Changing a minibinder against phospholipase A2

The target is phospholipase A2 from Drosophilinae: MLSRAAFLTVLLTLIYASHAAAGLSITVPGTKWCGPGNIAANYDDLGTEREVDTCCRAHDNCEEKIPPLEEAFGLRNDGFFPIFSCACESAFRNCLTALRNGHSLALGKIYFNTKEVCFGYGHPIVSCQEKQADLFETRCLSYRVDEGQPQRWQFYDLALYTHVSGSEEDSRD

The starting binder is: QEYKPSPEFQAKVDALGDKMLAYLESEDDDEEEMMRLLEEYEEMLRNTTPEGAAHMRKIEGLVRKEYFGELPEQ

The two are predicted to dock like this:
């Protein structure tokens, strides 16, 4: 029933075990910032996978978040992980997508296919207009909103991570 | 203090990891293939040393806790 979560759990386990020869760290091998918490000595401390780690560092330092079991922005996070703003998550997705390497692909799929929501400021959602689905999950991609009501902070679904094959700096966009 | 896998076990870990990454890169959400890969993982753990299996389960537990939270029972 939780097959996608199990698959991603096992995949992450194998990736970690593949690179854990020097000892156990829960961060992605070659990084200081990718994973729960960080092992960086300071802000400027990056692992050997510098480009991916830079993306993770920026995401970890995003201030627009709701800590576990707390309220902020008029919203409650009932979960055990921080919920980030949609702006933070979009920046993170774009950062990883631009790198187009094995670490960024794996991390992007693991992160965005397990994180369900972000929060943003907009007119109240009435219904979902367009859905994205895989075998185990459905995510809303676009929303019908009530423009007659004032904007507010609310939760939005995060799109599943899609690998963009062959992208160049001028593809588009 | 640190478990060190045999070269043979490490190769199986690497090979299965590669297969699962390839599955993610495909756009076919083939449930049977996904379940087969999950079973291959469990079979790998059954066929290694108790120490090796315990090591993988420890990592798996940390991943489940730190990335997916302590999942509430239904």
């Amino acid at each position: 029933m939780l097959s996608r979560a199990a698959f991603l759990t096992v995949l992450l386990t194998l990736i970690y075990a593949s690179h854990a020869a020097a000892g156990l760290s829960i961060t992605v091998p070659g990084t200081k910032w990718c994973g729960p918490g960080n092992i960086a000595a300071n802000y400027d401390d990056l692992g050997t996978e510098r480009e991916v780690d830079t993306c993770c560092r920026a995401h970890d330092n995003c201030e627009e978040k709701i800590p576990p079991l707390e309220e902020a922005f008029g919203l409650r996070n009932d979960g055990f992980f921080p919920i980030f703003s949609c702006a933070c998550e979009s920046a993170f997705r774009n950062c990883l997508t631009a790198l187009r390497n094995g670490h960024s692909l794996a991390l992007g799929k693991i992160y965005f296919n397990t994180k369900e929501v972000c929060f943003g400021y907009g007119h109240p959602i009435v219904s979902c207009q367009e859905k994205q689905a895989d075998l185990f999950e459905t995510r809303c991609l676009s929303y019908r909103v009530d423009e007659g009501q004032p904007q507010r902070w609310q939760f939005y679904d995060l799109a599943l991570y899609t690998h963009v094959s062959g992208s160049e700096e001028d593809s588009r966009d | 203090q640190e478990y060190k896998p045999s070269p043979e076990f490490q190769a199986k870990v690497d090979a299965l990891g590669d297969k699962m990454l390839a599955y993610l890169e495909s756009e076919d959400d083939d449930e049977e293939e996904m379940m087969r890969l999950l079973e291959e993982y469990e079979e790998m753990l059954r066929n290694t040393t108790p120490e090796g299996a315990a090591h993988m389960r420890k990592i798996e537990g940390l991943v489940r806790k730190e990335y997916f939270g302590e999942l509430p029972e239904q």

All structures and binding changes described here are computed predictions, not experimental observations.

Variant 1. What does Leu38Met + Phe68Glu do? The binder's Leu38 rests on target Ala6, Phe7 and Val10, and its Phe68 on target Leu8, Thr9 and Thr114. Prediction: The calculation favors neither design, so the start remains the running best. The pose shifts, Met38 adds target Leu2, and Glu68 finds no steady partner, suggesting that Phe68 is dispensable here.

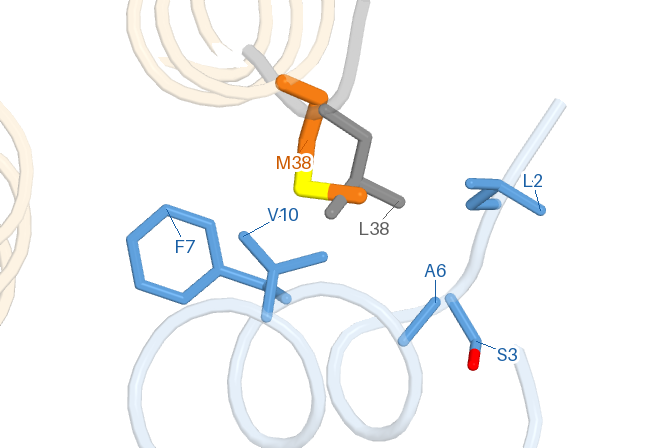
Leu38Met near target Leu2, Phe7 and Val10, with the old side chain gray, the new one orange and target residues blue. Each close-up shows one of several predicted models, with close polar atoms joined by dashes; only those that persist from model to model count as bonds in the text.

Variant 2. Does Glu2Asp matter, in a binder loop that grazes target Ala22 and Gly23? Prediction: The complex is predicted to be about as stable, and the change is dropped. The shorter Asp2 makes no lasting contact, but there was probably little to lose.

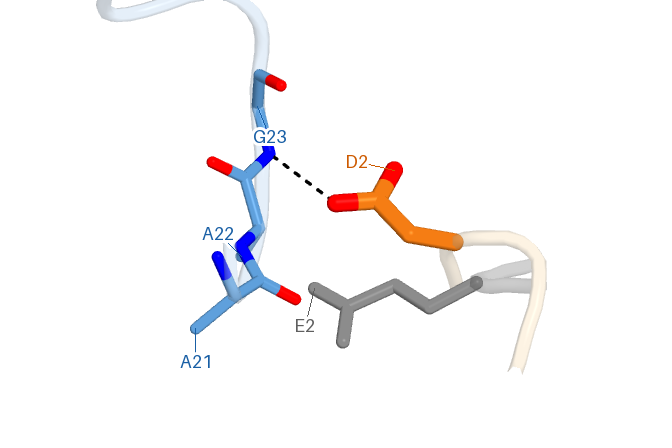
Glu2Asp beside target Ala21, Ala22 and Gly23.

Variant 3. How does Leu16Ile + Leu24Tyr fare? Binder Leu16 touches target Leu14, while binder Leu24 meets target Phe7, Leu8 and Lys109. Prediction: It comes out level, leaving the running best unchanged. In a shifted pose, Ile16 keeps Leu14, and Tyr24 touches target Leu8, Leu11 and Ile110 while hydrogen-bonding to Asn113. New contacts may simply offset lost ones.

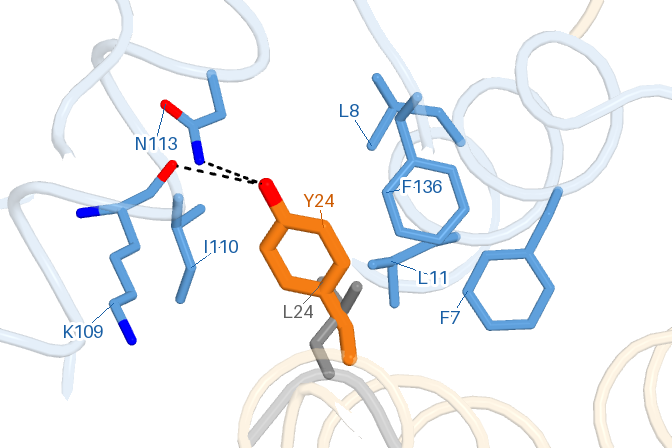
Leu24Tyr near target Leu8, Leu11, Ile110 and Asn113, with the old binder overlaid on the new pose.

Variant 4. What about Tyr23Lys + Asp30Ser + Phe68Ile + Leu71Thr? Tyr23 touches target Phe7, Phe68 touches target Leu8, Thr9 and Thr114, and the other two lack steady partners. Prediction: By the model, binding is about equally likely, and nothing is kept. Lys23 still reaches Phe7 and Ile68 retains only Thr114, so neither aromatic ring seems essential.

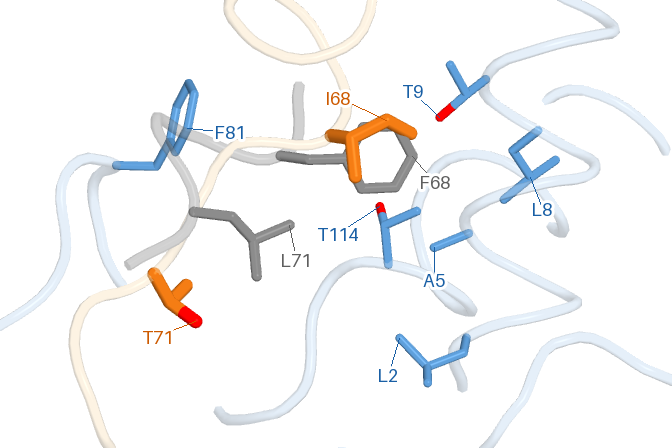
Phe68Ile + Leu71Thr near target Leu8, Thr9 and Thr114.

Variant 5. What follows from Tyr67Ile? The tyrosine, in the binder's third helix, touches target Leu12, Ile26, Gly35 and Pro36 and hydrogen-bonds to the Ile26 backbone. Prediction: The change is predicted to stabilize the complex and enters the running best. Ile67 keeps Leu12, Ile26 and Pro36, while binder Leu24 gains target Ile110. In this setting, a compact hydrophobic group may seat the binder better despite the lost hydrogen bond.

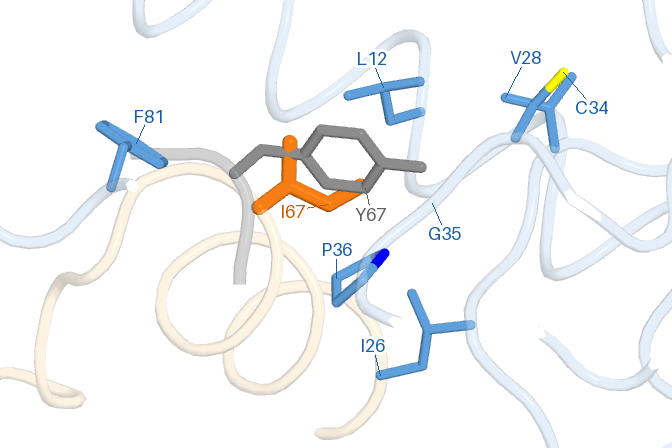
Tyr67Ile among target Leu12, Ile26, Gly35 and Pro36.

Variant 6. What happens with Asp29Tyr, where the binder's loop aspartate forms a salt bridge with target Arg4? Prediction: The calculation disfavors it, and it is set aside. The model cannot place the binder reliably, perhaps because a bulky, neutral ring cannot replace the charge pairing.

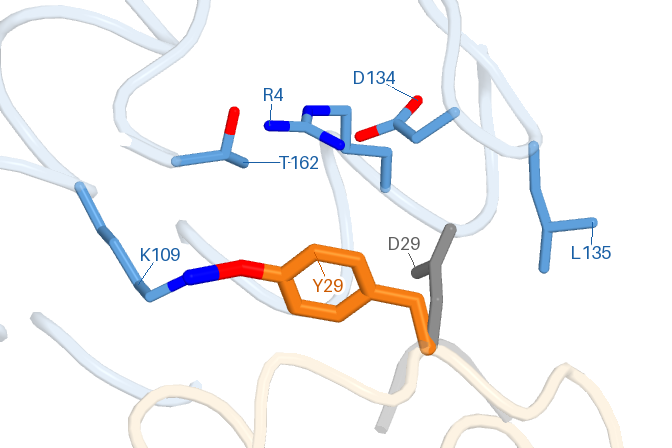
Asp29Tyr near target Arg4, Lys109 and Asp134.

Variant 7. Where does Gly17Ser + Glu25Met + Ser26Gln + Ile59Leu lead? Gly17 brushes target Leu11 and Leu14, Glu25 touches target Gly102, and Ser26 makes a backbone hydrogen bond to target Lys109. Ile59 lies against target Thr13, Tyr16 and Ala17. Prediction: This variant comes out ahead, and all four changes carry forward. Met25 adds target His103, Ser17 grazes target Ile15, and Gln26 preserves the bond. Leu59 gives up Thr13, which binder Glu60 and Val63 pick up. Broader packing may help, though no single change can be credited.

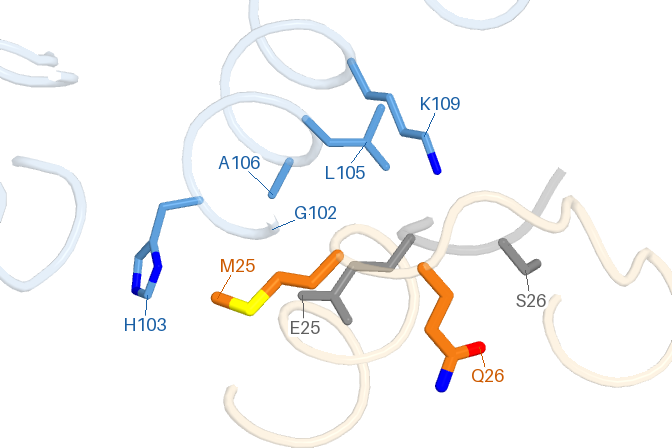
Glu25Met + Ser26Gln beside target Gly102, His103 and Lys109.

Variant 8. How does the model treat Leu16Lys + Leu24Val + Gln26Ser + Leu59Val? Leu16 touches target Leu14, and Leu59 target Tyr16 and Ala17. Leu24 nestles among target Phe7, Leu11, Ala106, Lys109 and Ile110, and both it and Gln26 bond to Lys109 through the backbone. Prediction: Binding is far less likely, by the model, and the running best stands. No dependable arrangement emerges. Shortening two leucines and replacing another with a charge plausibly erodes the hydrophobic interface.

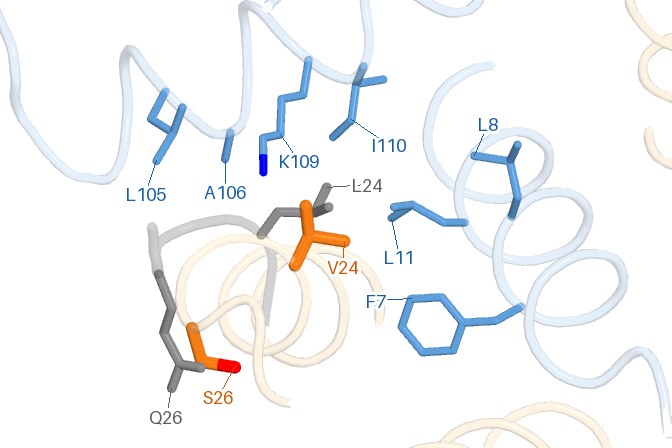
Leu24Val + Gln26Ser near target Phe7, Leu11, Lys109 and Ile110.

Variant 9. What is the effect of Met25Leu + Gln26Val? Met25 reaches target Gly102 and His103, and Gln26 has its backbone bond to target Lys109. Prediction: The pair is far inferior by the score and is discarded. Leu25 moves to target Ala106, and Val26 loses the bond. Since serine and glutamine both supported it, branched valine may distort the loop, although the leucine could share the blame.

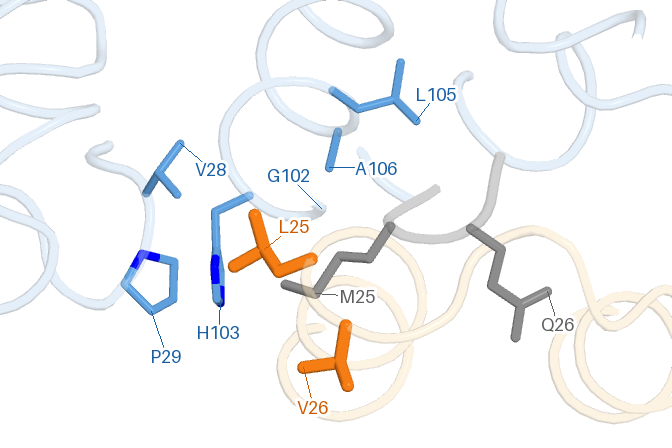
Met25Leu + Gln26Val near target Gly102, His103 and Ala106.

Variant 10. What comes of Leu16Trp + Leu38Lys + Val63Tyr + Phe68Glu? On the target, Leu16 touches Leu14; Leu38 touches Leu2, Phe7 and Val10; Val63 touches Thr9, Leu12 and Thr13; and Phe68 touches Leu8, Thr9 and Thr114. Prediction: These changes are predicted to destabilize the complex greatly and are not kept. The binder's position becomes uncertain. Glu68 was tolerated in variant 1, so crowding by the new rings or burial of Lys38 seems the likelier cause.

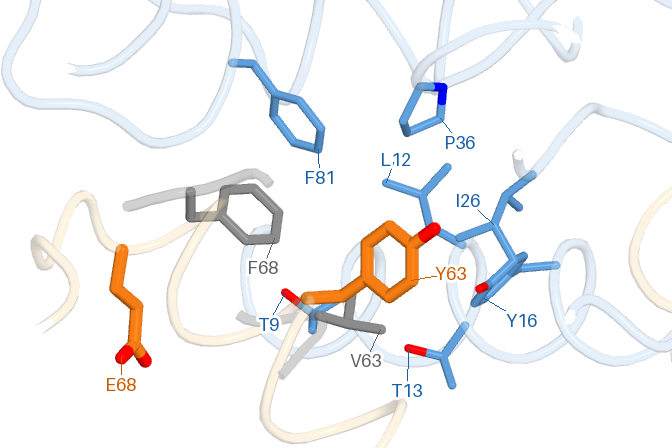
Val63Tyr + Phe68Glu near target Thr9, Leu12 and Thr13.

Variant 11. How does Asp29Pro + Glu31Arg + Leu59Gln + Phe68Ile compare? Asp29 pairs with target Arg4 and Lys109, and Glu31 skims target Leu135. Leu59 meets target Tyr16 and Ala17, and Phe68 target Leu8, Thr9 and Thr114. Prediction: It falls far behind, so the running best holds. Pro29 touches Leu135, Arg31 makes only glancing contacts, Gln59 moves to target Thr13, and Ile68 meets target Ala5 and Leu8. The lost salt bridges are a plausible cause, echoing variant 6.

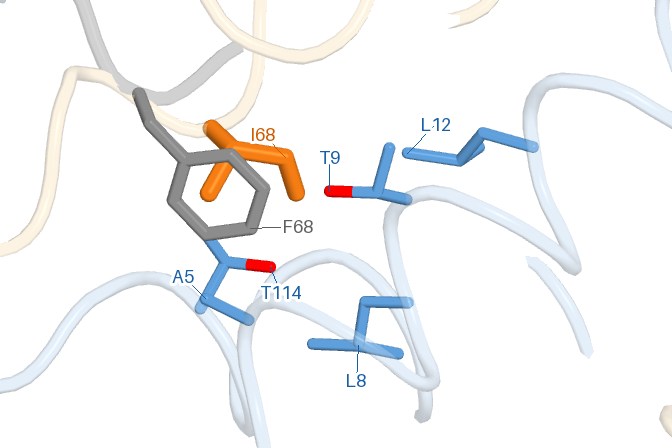
Phe68Ile near target Ala5, Leu8 and Thr114, with the old binder overlaid on the new pose.

Variant 12. What does Ile67Tyr do, now that the isoleucine sits against target Leu12, Phe81 and Thr114? Prediction: The calculation favors it, and tyrosine returns to the running best. It keeps those partners, adds target Tyr16 and hydrogen-bonds to it. These surroundings differ from those in variant 5, so the preferred residue apparently depends on how the rest of the binder positions this helix.

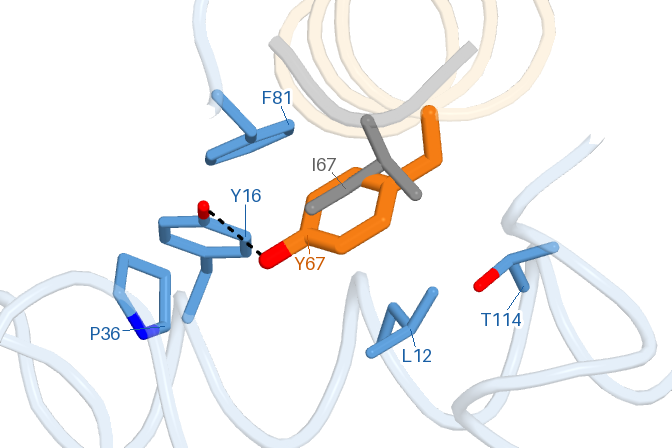
Ile67Tyr among target Leu12, Tyr16, Phe81 and Thr114.

Variant 13. What results from Leu62Met + Lys65Trp? Leu62 has no steady target partner, and Lys65 lies against target Phe80. Prediction: Binding is more likely, by the model, and both changes are kept. Met62 reaches target Tyr16, while Trp65 offers Phe80 a broad ring. Either or both may help by covering aromatic surface.

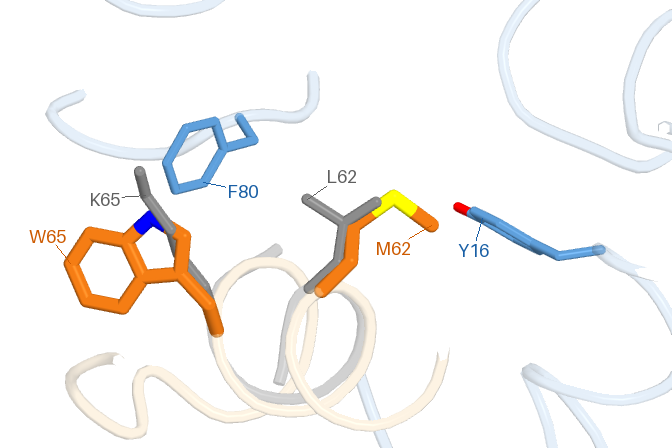
Leu62Met + Lys65Trp beside target Tyr16 and Phe80.

Variant 14. And Val63Ala + Trp65Lys? Val63 touches target Thr9 and Leu12, and Trp65 rests on target Phe80. Prediction: This variant is far inferior by the score and is dropped. Ala63 retains only Leu12, Lys65 lets go of Phe80, and binder Glu66 loses target Phe81. The third helix probably loses too much packing.

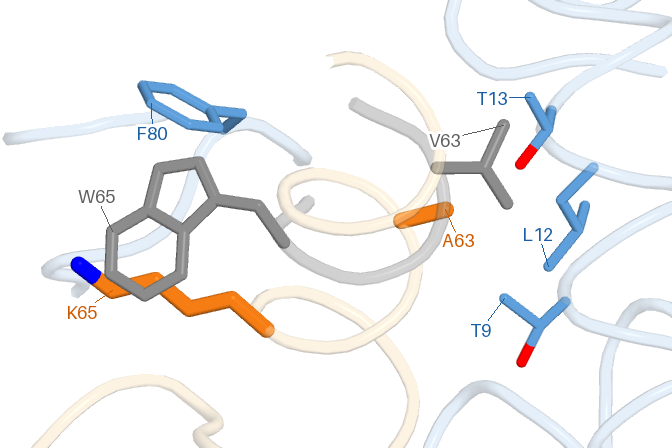
Val63Ala + Trp65Lys near target Thr9, Leu12 and Phe80.

Variant 15. What does Val13Glu do where the binder's first helix meets target Leu14? Prediction: A large destabilization is predicted, and valine stays. The pose shifts, with Glu13 touching target Ala5 and hydrogen-bonding to target Ser3, while the Asp29 salt bridge to target Arg4 disappears. A carboxylate likely suits the greasy Leu14 surface poorly.

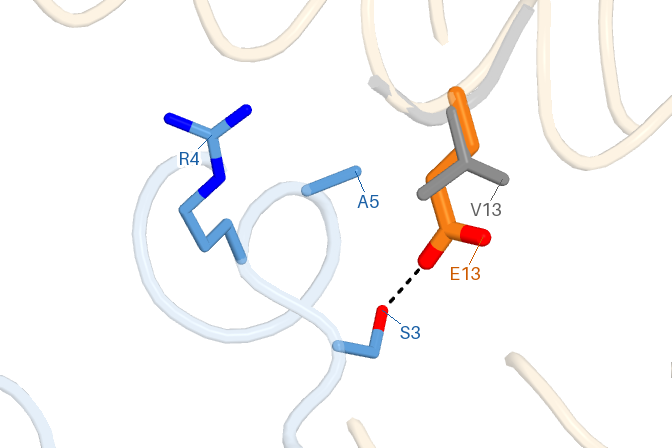
Val13Glu with target Ser3, Arg4 and Ala5, the old binder overlaid on the new pose.

Variant 16. How does Met20Ala + Asp29Glu + Glu60Gln + Val63Ala turn out? On the target, Met20 covers Phe7, Val10 and Leu11; Asp29 pairs with Arg4; Glu60 touches Thr13; and Val63 meets Thr9 and Leu12. Prediction: The calculation strongly disfavors it, and none of it is kept. Ala20 touches target Leu11 and Ile15, Gln60 keeps Thr13, and Ala63 makes only faint contact. Glu29 lies near the like-charged target Asp134. Thinner packing and repulsion may both contribute.

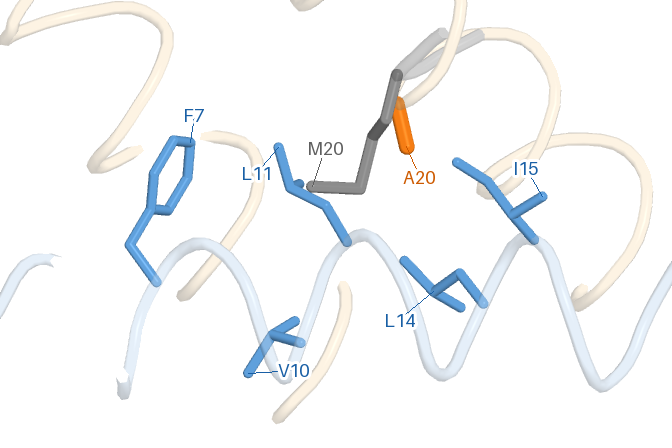
Met20Ala near target Phe7, Val10, Leu11 and Ile15.

Variant 17. What about Gln10Ile + Leu21Phe + Leu59Ala + Glu60Arg? On the target, Gln10 grazes Ala17 and Ser18; Leu21 touches Leu11 and Pro29; Leu59 touches Thr13 and Ala17; and Glu60 touches Thr13. Prediction: It comes out behind, and the running best is unchanged. Ile10 reaches target Ala21, and Phe21 meets target Val28, His103, Ala106 and Ile110. Ala59 touches target Tyr16 and Ala17, while Arg60 only brushes the surface. These contacts do not clearly explain the decline.

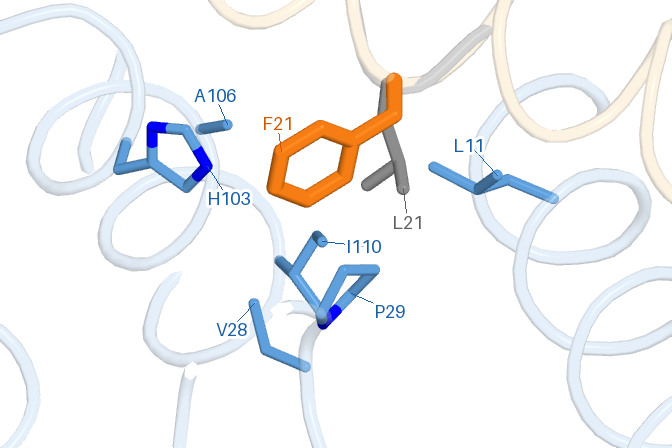
Leu21Phe among target Leu11, Val28, His103, Ala106 and Ile110.

The overall best is variant 13, which comes out far ahead of the start in the prediction. It carries Gly17Ser + Glu25Met + Ser26Gln + Ile59Leu + Leu62Met + Lys65Trp, with Tyr67 restored: QEYKPSPEFQAKVDALSDKMLAYLMQEDDDEEEMMRLLEEYEEMLRNTTPEGAAHMRKLEGMVRWEYFGELPEQ

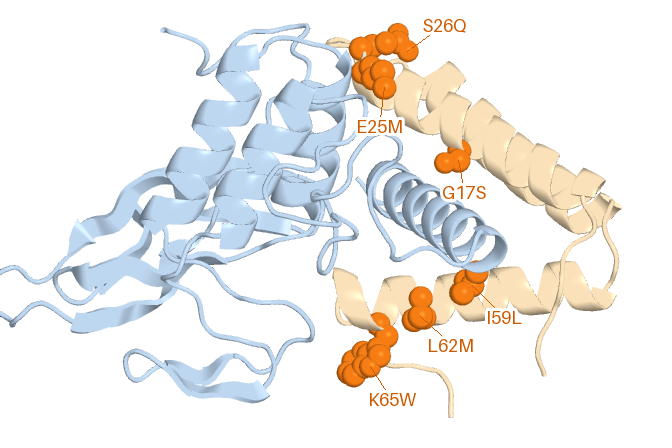
The final complex, with the target pale blue, the binder pale orange and side chains that differ from the start as orange spheres.

The predictions favor a binder that wraps the target's N-terminal helix, from Phe7 to Ala17, in hydrophobic side chains. Binder Val13, Leu16, Met20, Leu21, Leu24, Leu38, Leu59 and Val63 supply much of this surface, though only Val13 was tested alone.

At the edges, they favor Asp29 opposite target Arg4, Met25 against target Gly102 and His103, and a residue 26 that preserves the backbone bond to target Lys109. Met62 and Trp65, favored as a pair, cover target Tyr16 and Phe80. Position 67 takes isoleucine or tyrosine depending on context, with tyrosine preferred when it can bond to target Tyr16. Positions 2, 23 and 68 appear more forgiving.

The calculations argue against a negative charge at position 13, replacing Asp29, and combinations that shrink, charge or crowd several central hydrophobic positions at once.